# Mutating a nanobody against a ferritin/DPS domain-containing protein

Target, a ferritin/DPS domain-containing protein from Candidatus Gracilibacteria: MQTLNRLNHIIADMTVLAQKTRLCHWNVEGPGFLDYHEFFGELYDFFSDEVDEFAERIRALNAYPVATYAKMLEISHFKEEETIPSSKMVAVLLEDIETMANEIRSWIPDEDDAITQDMYIGLVTTLDKKVWMLRAMTKPGVQ

Starting nanobody, numbered sequentially along its chain: DVQLQASGGGSVQAGGSLRLSCVASQNISNLYSMGWYRQVPGSQRERVALINERRTDYAGSVEGRFTISRDNAKNSIYLQMNNLKPEDSAVYYCRALSLEEYWGQGTQVTVSS

Predicted structure:
């Protein structure tokens, strides 16, 4: 079922991104530390919560979500990172989140299950806002 | 159910090249991933290469020598194996992952010194 395949892609991608943002939250250093630490913390909480929401949607569709890290890593379009330099953290997350948002957006027109389609729209709405925030963080600051 | 047909194995001298092919019975864009595994008798199967819509991944022992690719129009994946070594001798299996796991029949690769 294409709907179940797509939902498992979301779960896998958000699981990888949750850990990637958690890494950023742990390890960020330098000027602006408190703001980045807080933002990355909120971001990984968001991904973790969304994994639960989409897994429960699969259960509501009378199926079982992918449940092992090994399979999630195989499904996901994103690779794990062992380290990310502080100067690259925003750019890496911006690229990944924008990529995921665009893929899910492409599914909206042909998703036959209206409730799942609504979940895609809601997720993309939030991801687009995260992309704007991350992109703003790449700009020179206000003096 | 996904049926997978692997081909392209054979015998080659060390330093040579082979290209494996695997044809799936359905649209491979609907699969989570596909890949190549290999097995030497008495050992477990090991992943050689994986491909999905956005990325590839390789075992360290084949990095830089093997290339996995896919052709959605032909429902096929390929493994280009260059600079083959005797250690690459094995039965090579095509694998697909969807909600279930599917395996093709193996194809023998033999690399002689």
């Amino acid at each position: 079922m294409q709907t179940l395949n797509r939902l498992n892609h979301i779960i896998a991608d958000m699981t990888v991104l949750a850990q990637k943002t958690r890494l950023c939250h742990w390890n960020v250093e330098g000027p602006g530390f408190l703001d980045y630490h807080e933002f990355f913390g909120e971001l990984y909480d968001f991904f973790s919560d969304e994994v639960d929401e989409f897994a429960e949607r699969i259960r509501a569709l009378n199926a079982y979500p992918v449940a092992t890290y090994a399979k999630m890593l195989e499904i996901s379009h994103f690779k794990e990172e062992e380290t990310i330099p502080s100067s690259k953290m925003v750019a890496v997350l911006l690229e990944d989140i924008e990529t995921m948002a665009n893929e899910i957006r492409s599914w909206i027109p042909d998703e036959d299950d209206a409730i799942t389609q609504d979940m895609y729209i809601g997720l993309v709405t939030t991801l687009d806002k995260k992309v704007w925030m991350l992109r703003a963080m790449t700009k020179p600051g206000v003096q | 159910d996904v049926q997978l047909q692997a081909s392209g194995g054979g015998s080659v001298q060390a330093g040579g090249s082979l290209r494996l092919s695997c044809v799936a019975s359905q649209n491979i864009s609907n699969l989570y991933s596909m890949g190549w595994y290999r097995q030497v008798p008495g050992s477990q199967r090991e992943r050689v290469a994986l491909i999905n819509e956005r990325r590839t991944d390789y075992a360290g022992s084949v990095e830089g020598r093997f290339t996995i690719s896919r052709d959605n129009a032909k429902n096929s994946i390929y493994l280009q194996m260059n600079n083959l070594k005797p250690e690459d001798s094995a039965v090579y299996y095509c694998r697909a992952l969807s909600l279930e796991e599917y395996w093709g029949q193996g194809t023998q690769v033999t690399v002689s010194s």

The target site comprised helical stretches around Leu4 to His9 and Lys71 to Ile75, plus the loop from Ser76 to Lys79. The nanobody's CDR1 and CDR3 met the helices, while CDR2 reached the loop.

All structures and outcomes here came from computation, not from an assay. Each mutant was compared with the reference, the best design up to that point.

## 1. Y32G, E53Q

Together, Y32G and E53Q were expected to make little difference, so the starting design remained the reference. Glycine gave up Tyr32's hydrogen bonds to target Asn5 and Asn8 and most of its packing, while either residue at 53 only grazed the target. The contacts did not explain this tolerance.

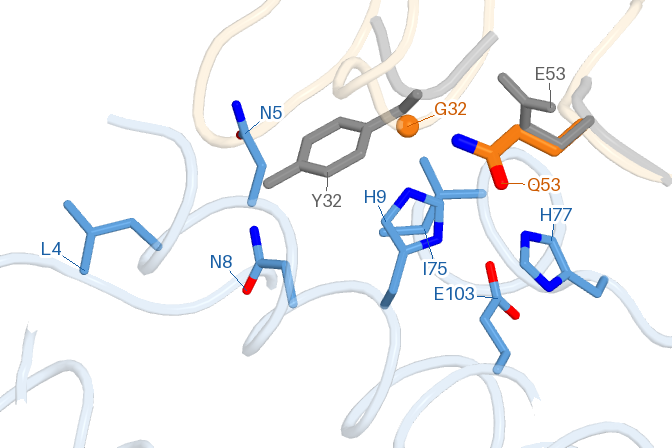
Y32G and E53Q near target Asn5, Asn8 and His77, with old side chains gray, new ones orange and target residues blue. In every panel, a dashed line is a polar contact in that particular model; only those that persist from model to model count as bonds in the text.

## 2. L50Y, L99F

L50Y with L99F made binding more likely, by the model, and this mutant became the reference. Tyr50 lay against target Glu74, as leucine had. In CDR3, Phe99 kept target Leu4, reached Asn8, Ile58 and Ala63, and hydrogen-bonded to Asn5 through its backbone. The larger rings may have covered the surface better, though neither mutation was tested alone.

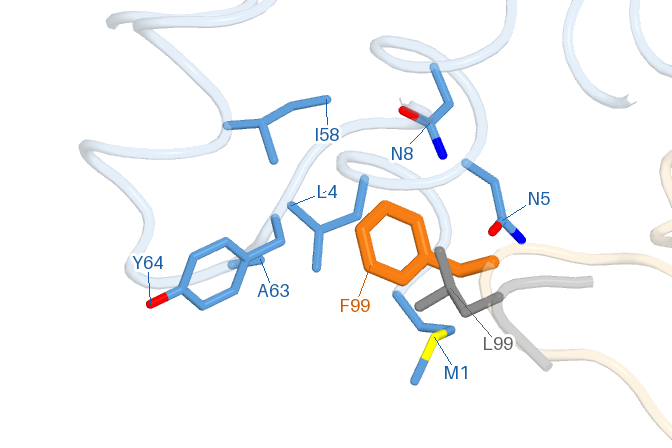
L99F with target Leu4, Asn8, Ile58 and Ala63.

## 3. S29D, Y50L

The pair S29D and Y50L was expected to hurt. Position 29 had no lasting contact either way, making the loss of Tyr50 the likelier cause. Leu50 still touched target Glu74, but the binder's Phe99 lost its bond to target Asn5 and its contact with Asn8.

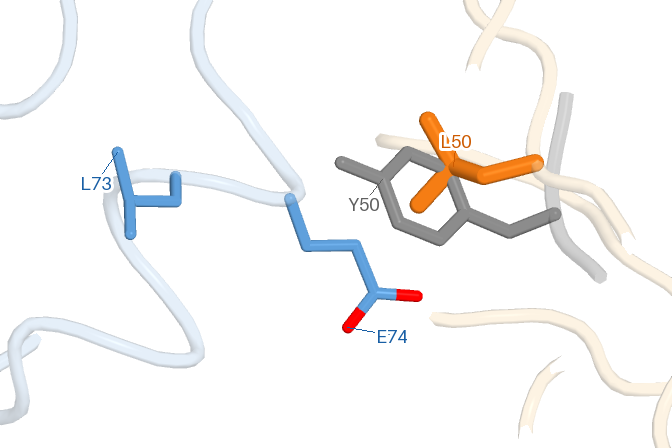
Y50L beside target Leu73 and Glu74.

## 4. S33N, Y50L, F99L

With S33N, Y50L and F99L, the model made binding far less likely. The mutations removed both recently added rings and Ser33, which had hydrogen-bonded to target Glu74. The mutant could not be placed reliably, so its contacts were unknown.

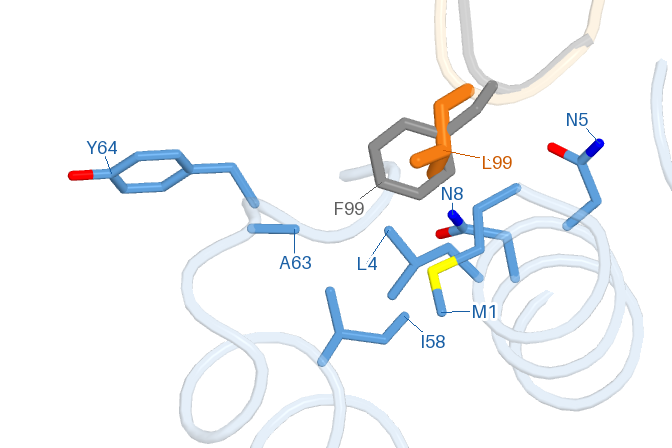
F99L with target Leu4, Asn8 and Ile58.

## 5. N30D, Y50L

Combining N30D with Y50L was expected to hurt. Asp30 gained a backbone hydrogen bond to target Asn5, and binder Arg54 a salt bridge to target Glu103. Yet with leucine at 50, Phe99 again lost its contacts with target Asn5 and Asn8. Extra polar bonds did not guarantee a better design.

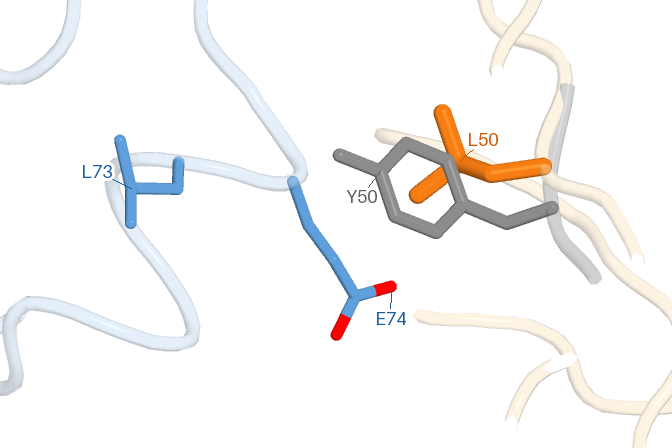
Y50L next to target Leu73 and Glu74.

## 6. Y32L, Y50N, L97F

The mutant carrying Y32L, Y50N and L97F was less likely to bind, by the model. Asn50 added a hydrogen bond to target Glu74, and Phe97 spread onto target Lys71 and Ile75. However, positions 32 and 99 both lost hydrogen bonds to target Asn5. These losses, or the missing Tyr50 ring, may have outweighed the gains.

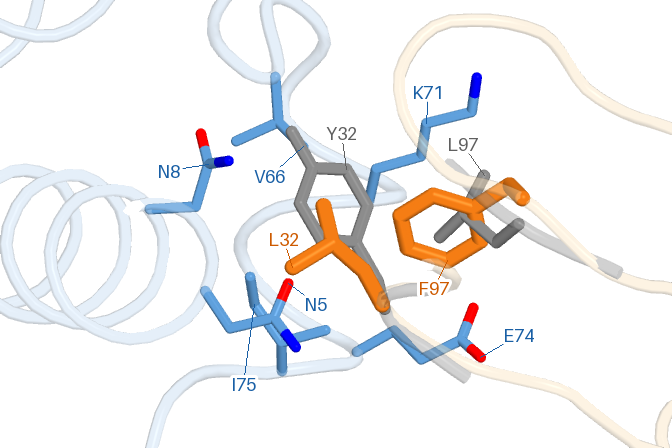
Y32L and L97F near target Asn5, Lys71 and Ile75, with the old binder laid onto the new pose.

## 7. N30G, Y32L, F99Y

N30G, Y32L and F99Y were jointly expected to help, and all three entered the new reference. Leu32 nestled against target Asn5, His9 and Ile75. Tyr99 covered target Met1 and Leu4, leaving Asn8, Ile58 and Ala63. The Gly30 backbone and Ser98 both gained hydrogen bonds to target Asn5. Glycine's flexibility may have let CDR1 settle, but the credit could not be divided.

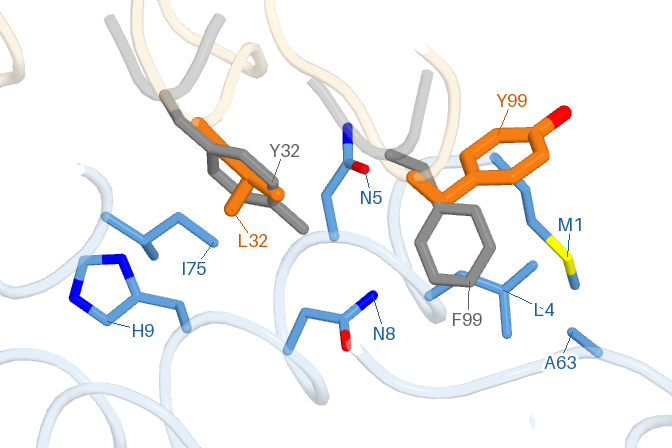
F99Y and Y32L with target Met1, Leu4, His9 and Ile75.

## 8. G30D, R55Y, R95T

G30D, R55Y and R95T were expected to hurt badly. Asp30 kept the backbone bond to target Asn5. Tyr55 lost arginine's hydrogen bonds to the target backbone at Leu73 and Ser76, and short, neutral Thr95 could not replace the salt bridge to target Glu74. Losing the two arginines probably did most of the damage.

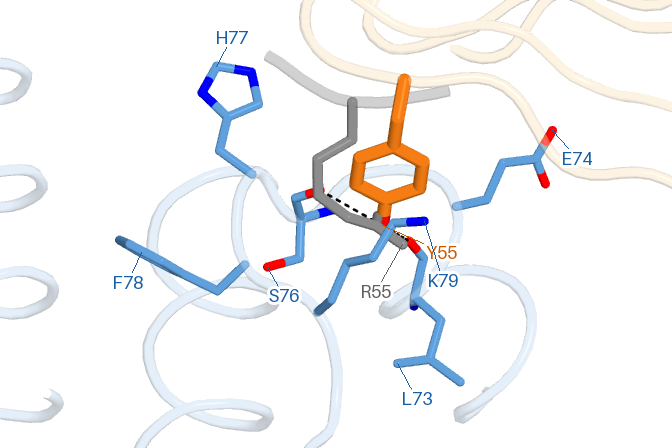
R55Y with target Leu73, Ser76, His77 and Lys79.

## 9. L32E, Y99L

By the model, L32E with Y99L made binding less likely. Glu32 gained a hydrogen bond to target Asn8 but left His9 and put a charge near nonpolar Ile75, a plausible cost. Leu99 retained only target Leu4, and the salt bridge from framework Arg47 to target Glu74 disappeared.

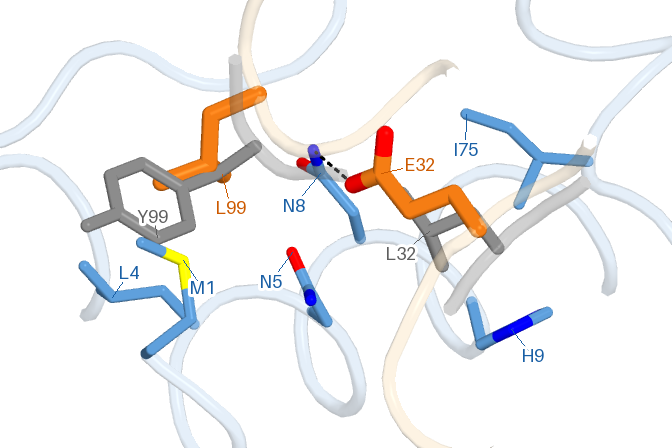
L32E and Y99L with target Leu4, Asn8 and Ile75.

## 10. Y50L, Y99L

The reversions Y50L and Y99L were expected to hurt greatly. Leu50 stayed on target Glu74, but Arg47 lost its salt bridge there, and Leu99 let go of target Met1 and Asn5. Mutant 9 shared Y99L and fell less, suggesting that Y50L cost more than L32E.

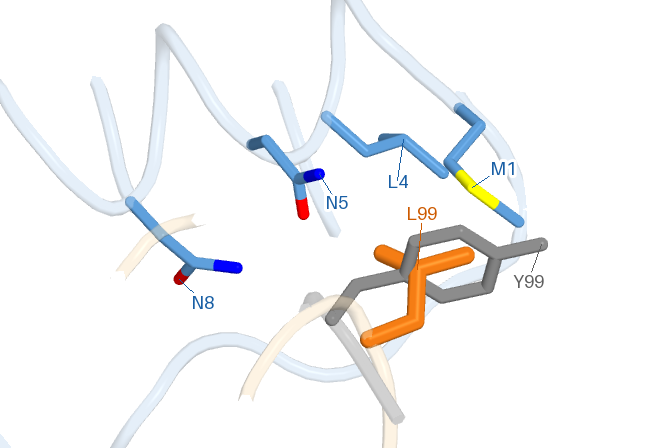
Y99L with target Met1, Leu4 and Asn5.

## 11. L31F, L97V

L31F and L97V lowered the modelled likelihood of binding. Leu31 had only brushed target Asn5, and Phe31 found no steady partner. The shorter Val97 scarcely reached target Glu74 and Ile75, where leucine had rested, so lost packing was a likely cause.

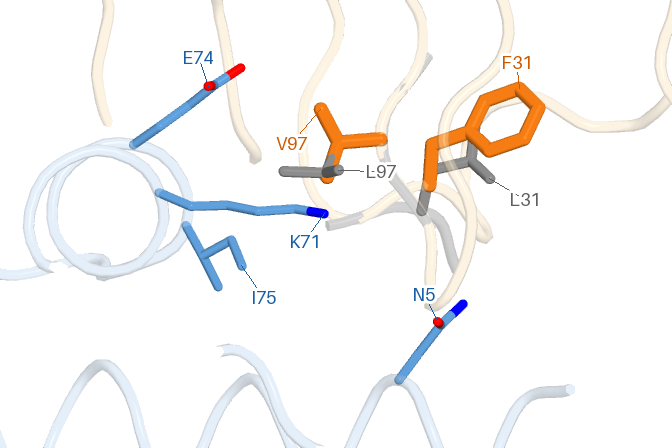
L97V and L31F with target Asn5, Glu74 and Ile75.

## 12. Y50A, R55Q

Y50A plus R55Q was expected to hurt. Ala50 still touched target Glu74, though with less surface to offer. Gln55 bonded to the target backbone at His77, whereas arginine had held both Leu73 and Ser76. Either change could have mattered.

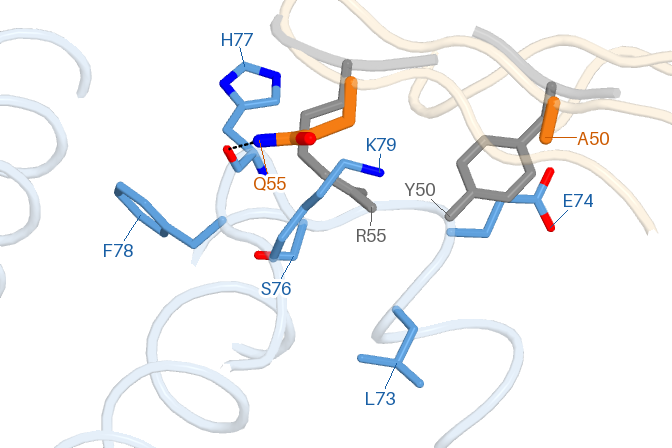
R55Q and Y50A with target Leu73, Glu74, Ser76 and His77.

## 13. S98W, Y99N

With S98W and Y99N, the nanobody was far less likely to bind, by the model. Bulky Trp98 lost serine's hydrogen bond to target Asn5. Asn99 kept its backbone bond there but no longer covered target Met1, so CDR3 gave up both a polar contact and some packing.

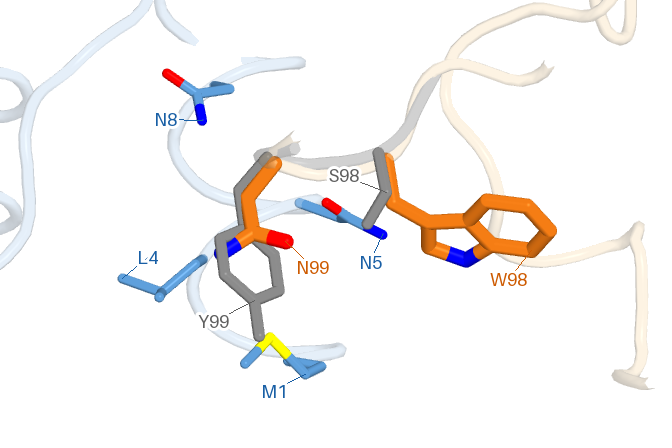
Y99N and S98W with target Met1, Leu4 and Asn5.

## 14. N52R, L97Y, Y99S

N52R, L97Y and Y99S were expected to hurt severely, and no dependable pose emerged. Compact Asn52 had hydrogen-bonded to the target backbone from Glu74 to Ser76, where arginine may not have fitted. Enlarging Leu97 or removing the Tyr99 ring could also have been responsible.

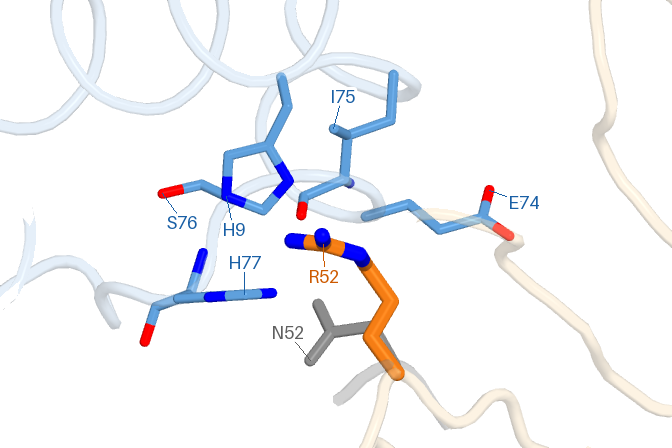
N52R near target Glu74, Ile75 and Ser76, with the mutant laid onto the earlier design's pose.

## 15. R54Q, S98Q

The model made binding far less likely after R54Q and S98Q. Gln54 preserved the hydrogen bond to target His77 but removed a positive charge. Gln98, like tryptophan, lost the bond to target Asn5, hinting that this spot suited a small side chain.

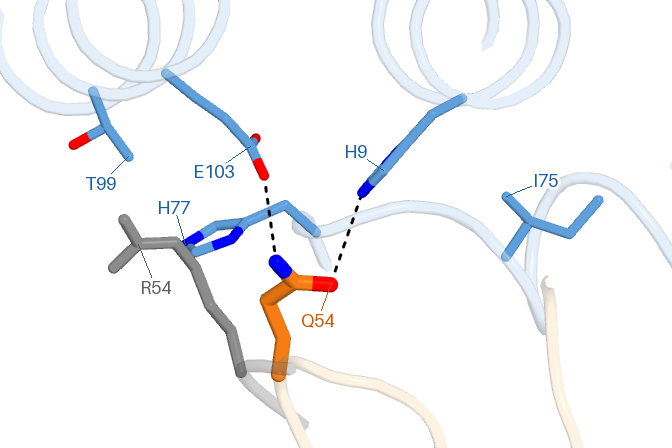
R54Q with target His77, Thr99 and Glu103.

## 16. G30V, Y50Q

G30V with Y50Q was expected to hurt a great deal. Val30 kept the backbone bond to target Asn5, and Gln50 stayed against target Glu74, although Arg47 lost its salt bridge. The contacts explained little of so large a drop.

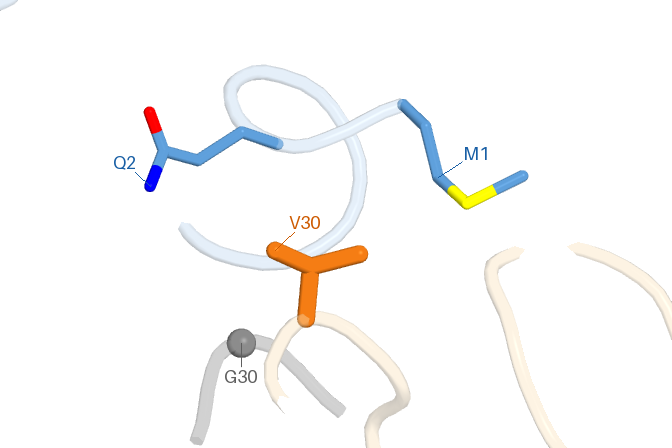
G30V near target Met1 and Gln2.

## 17. L32M, Y99R

The L32M and Y99R mutant was far less likely to bind, by the model. Met32 kept leucine's contacts and added target Asn8. Arg99 lost target Met1 and the bond to Asn5, and only skimmed Leu4, suggesting that a charged side chain suited this largely nonpolar patch poorly.

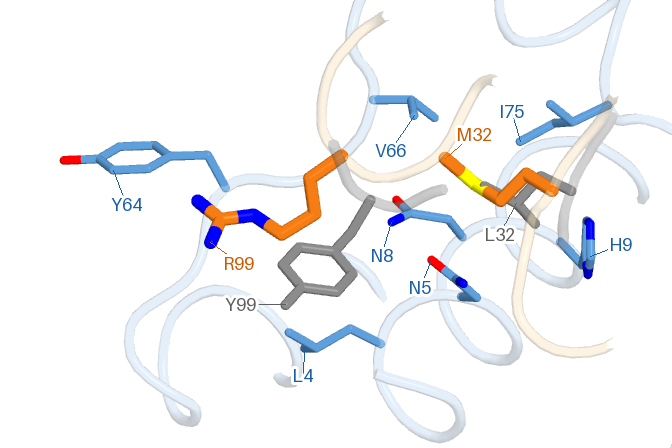
L32M and Y99R with target Leu4, Asn5, Asn8 and Tyr64.

## The best design and what the target wanted

Mutant 7 remained the best, carrying N30G, Y32L, L50Y and L99Y relative to the start. By the model it was far more likely to bind than the starting nanobody, with moderate confidence in its interface.

Final nanobody: DVQLQASGGGSVQAGGSLRLSCVASQNISGLLSMGWYRQVPGSQRERVAYINERRTDYAGSVEGRFTISRDNAKNSIYLQMNNLKPEDSAVYYCRALSYEEYWGQGTQVTVSS

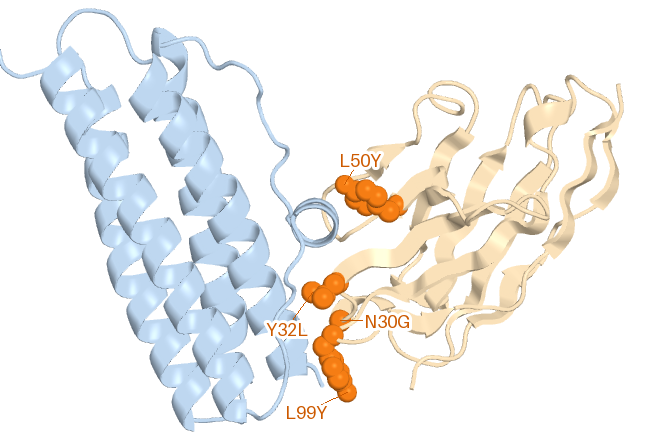
The final complex, with the target pale blue, the binder pale orange and side chains that differ from the start as orange spheres.

The predictions favored surrounding target Glu74 with positive Arg47 and Arg95, a hydrogen bond from Ser33, and packing from Tyr50 and Leu97. Along the adjoining target loop, they favored hydrogen-bond donors: Asn52 and Arg55 for the backbone, and Arg54 for target His77.

At the target's first helix, they favored an aromatic residue at binder position 99 over target Leu4, with small Gly30 and Ser98 bonding to target Asn5. Position 32 seemed more forgiving, with leucine serving well.

Because mutations always came in groups, these preferences remained inferences. The changes to avoid, by the model, were replacing Tyr50, losing the ring at 99, enlarging Ser98, shortening Leu97 and removing the interface arginines.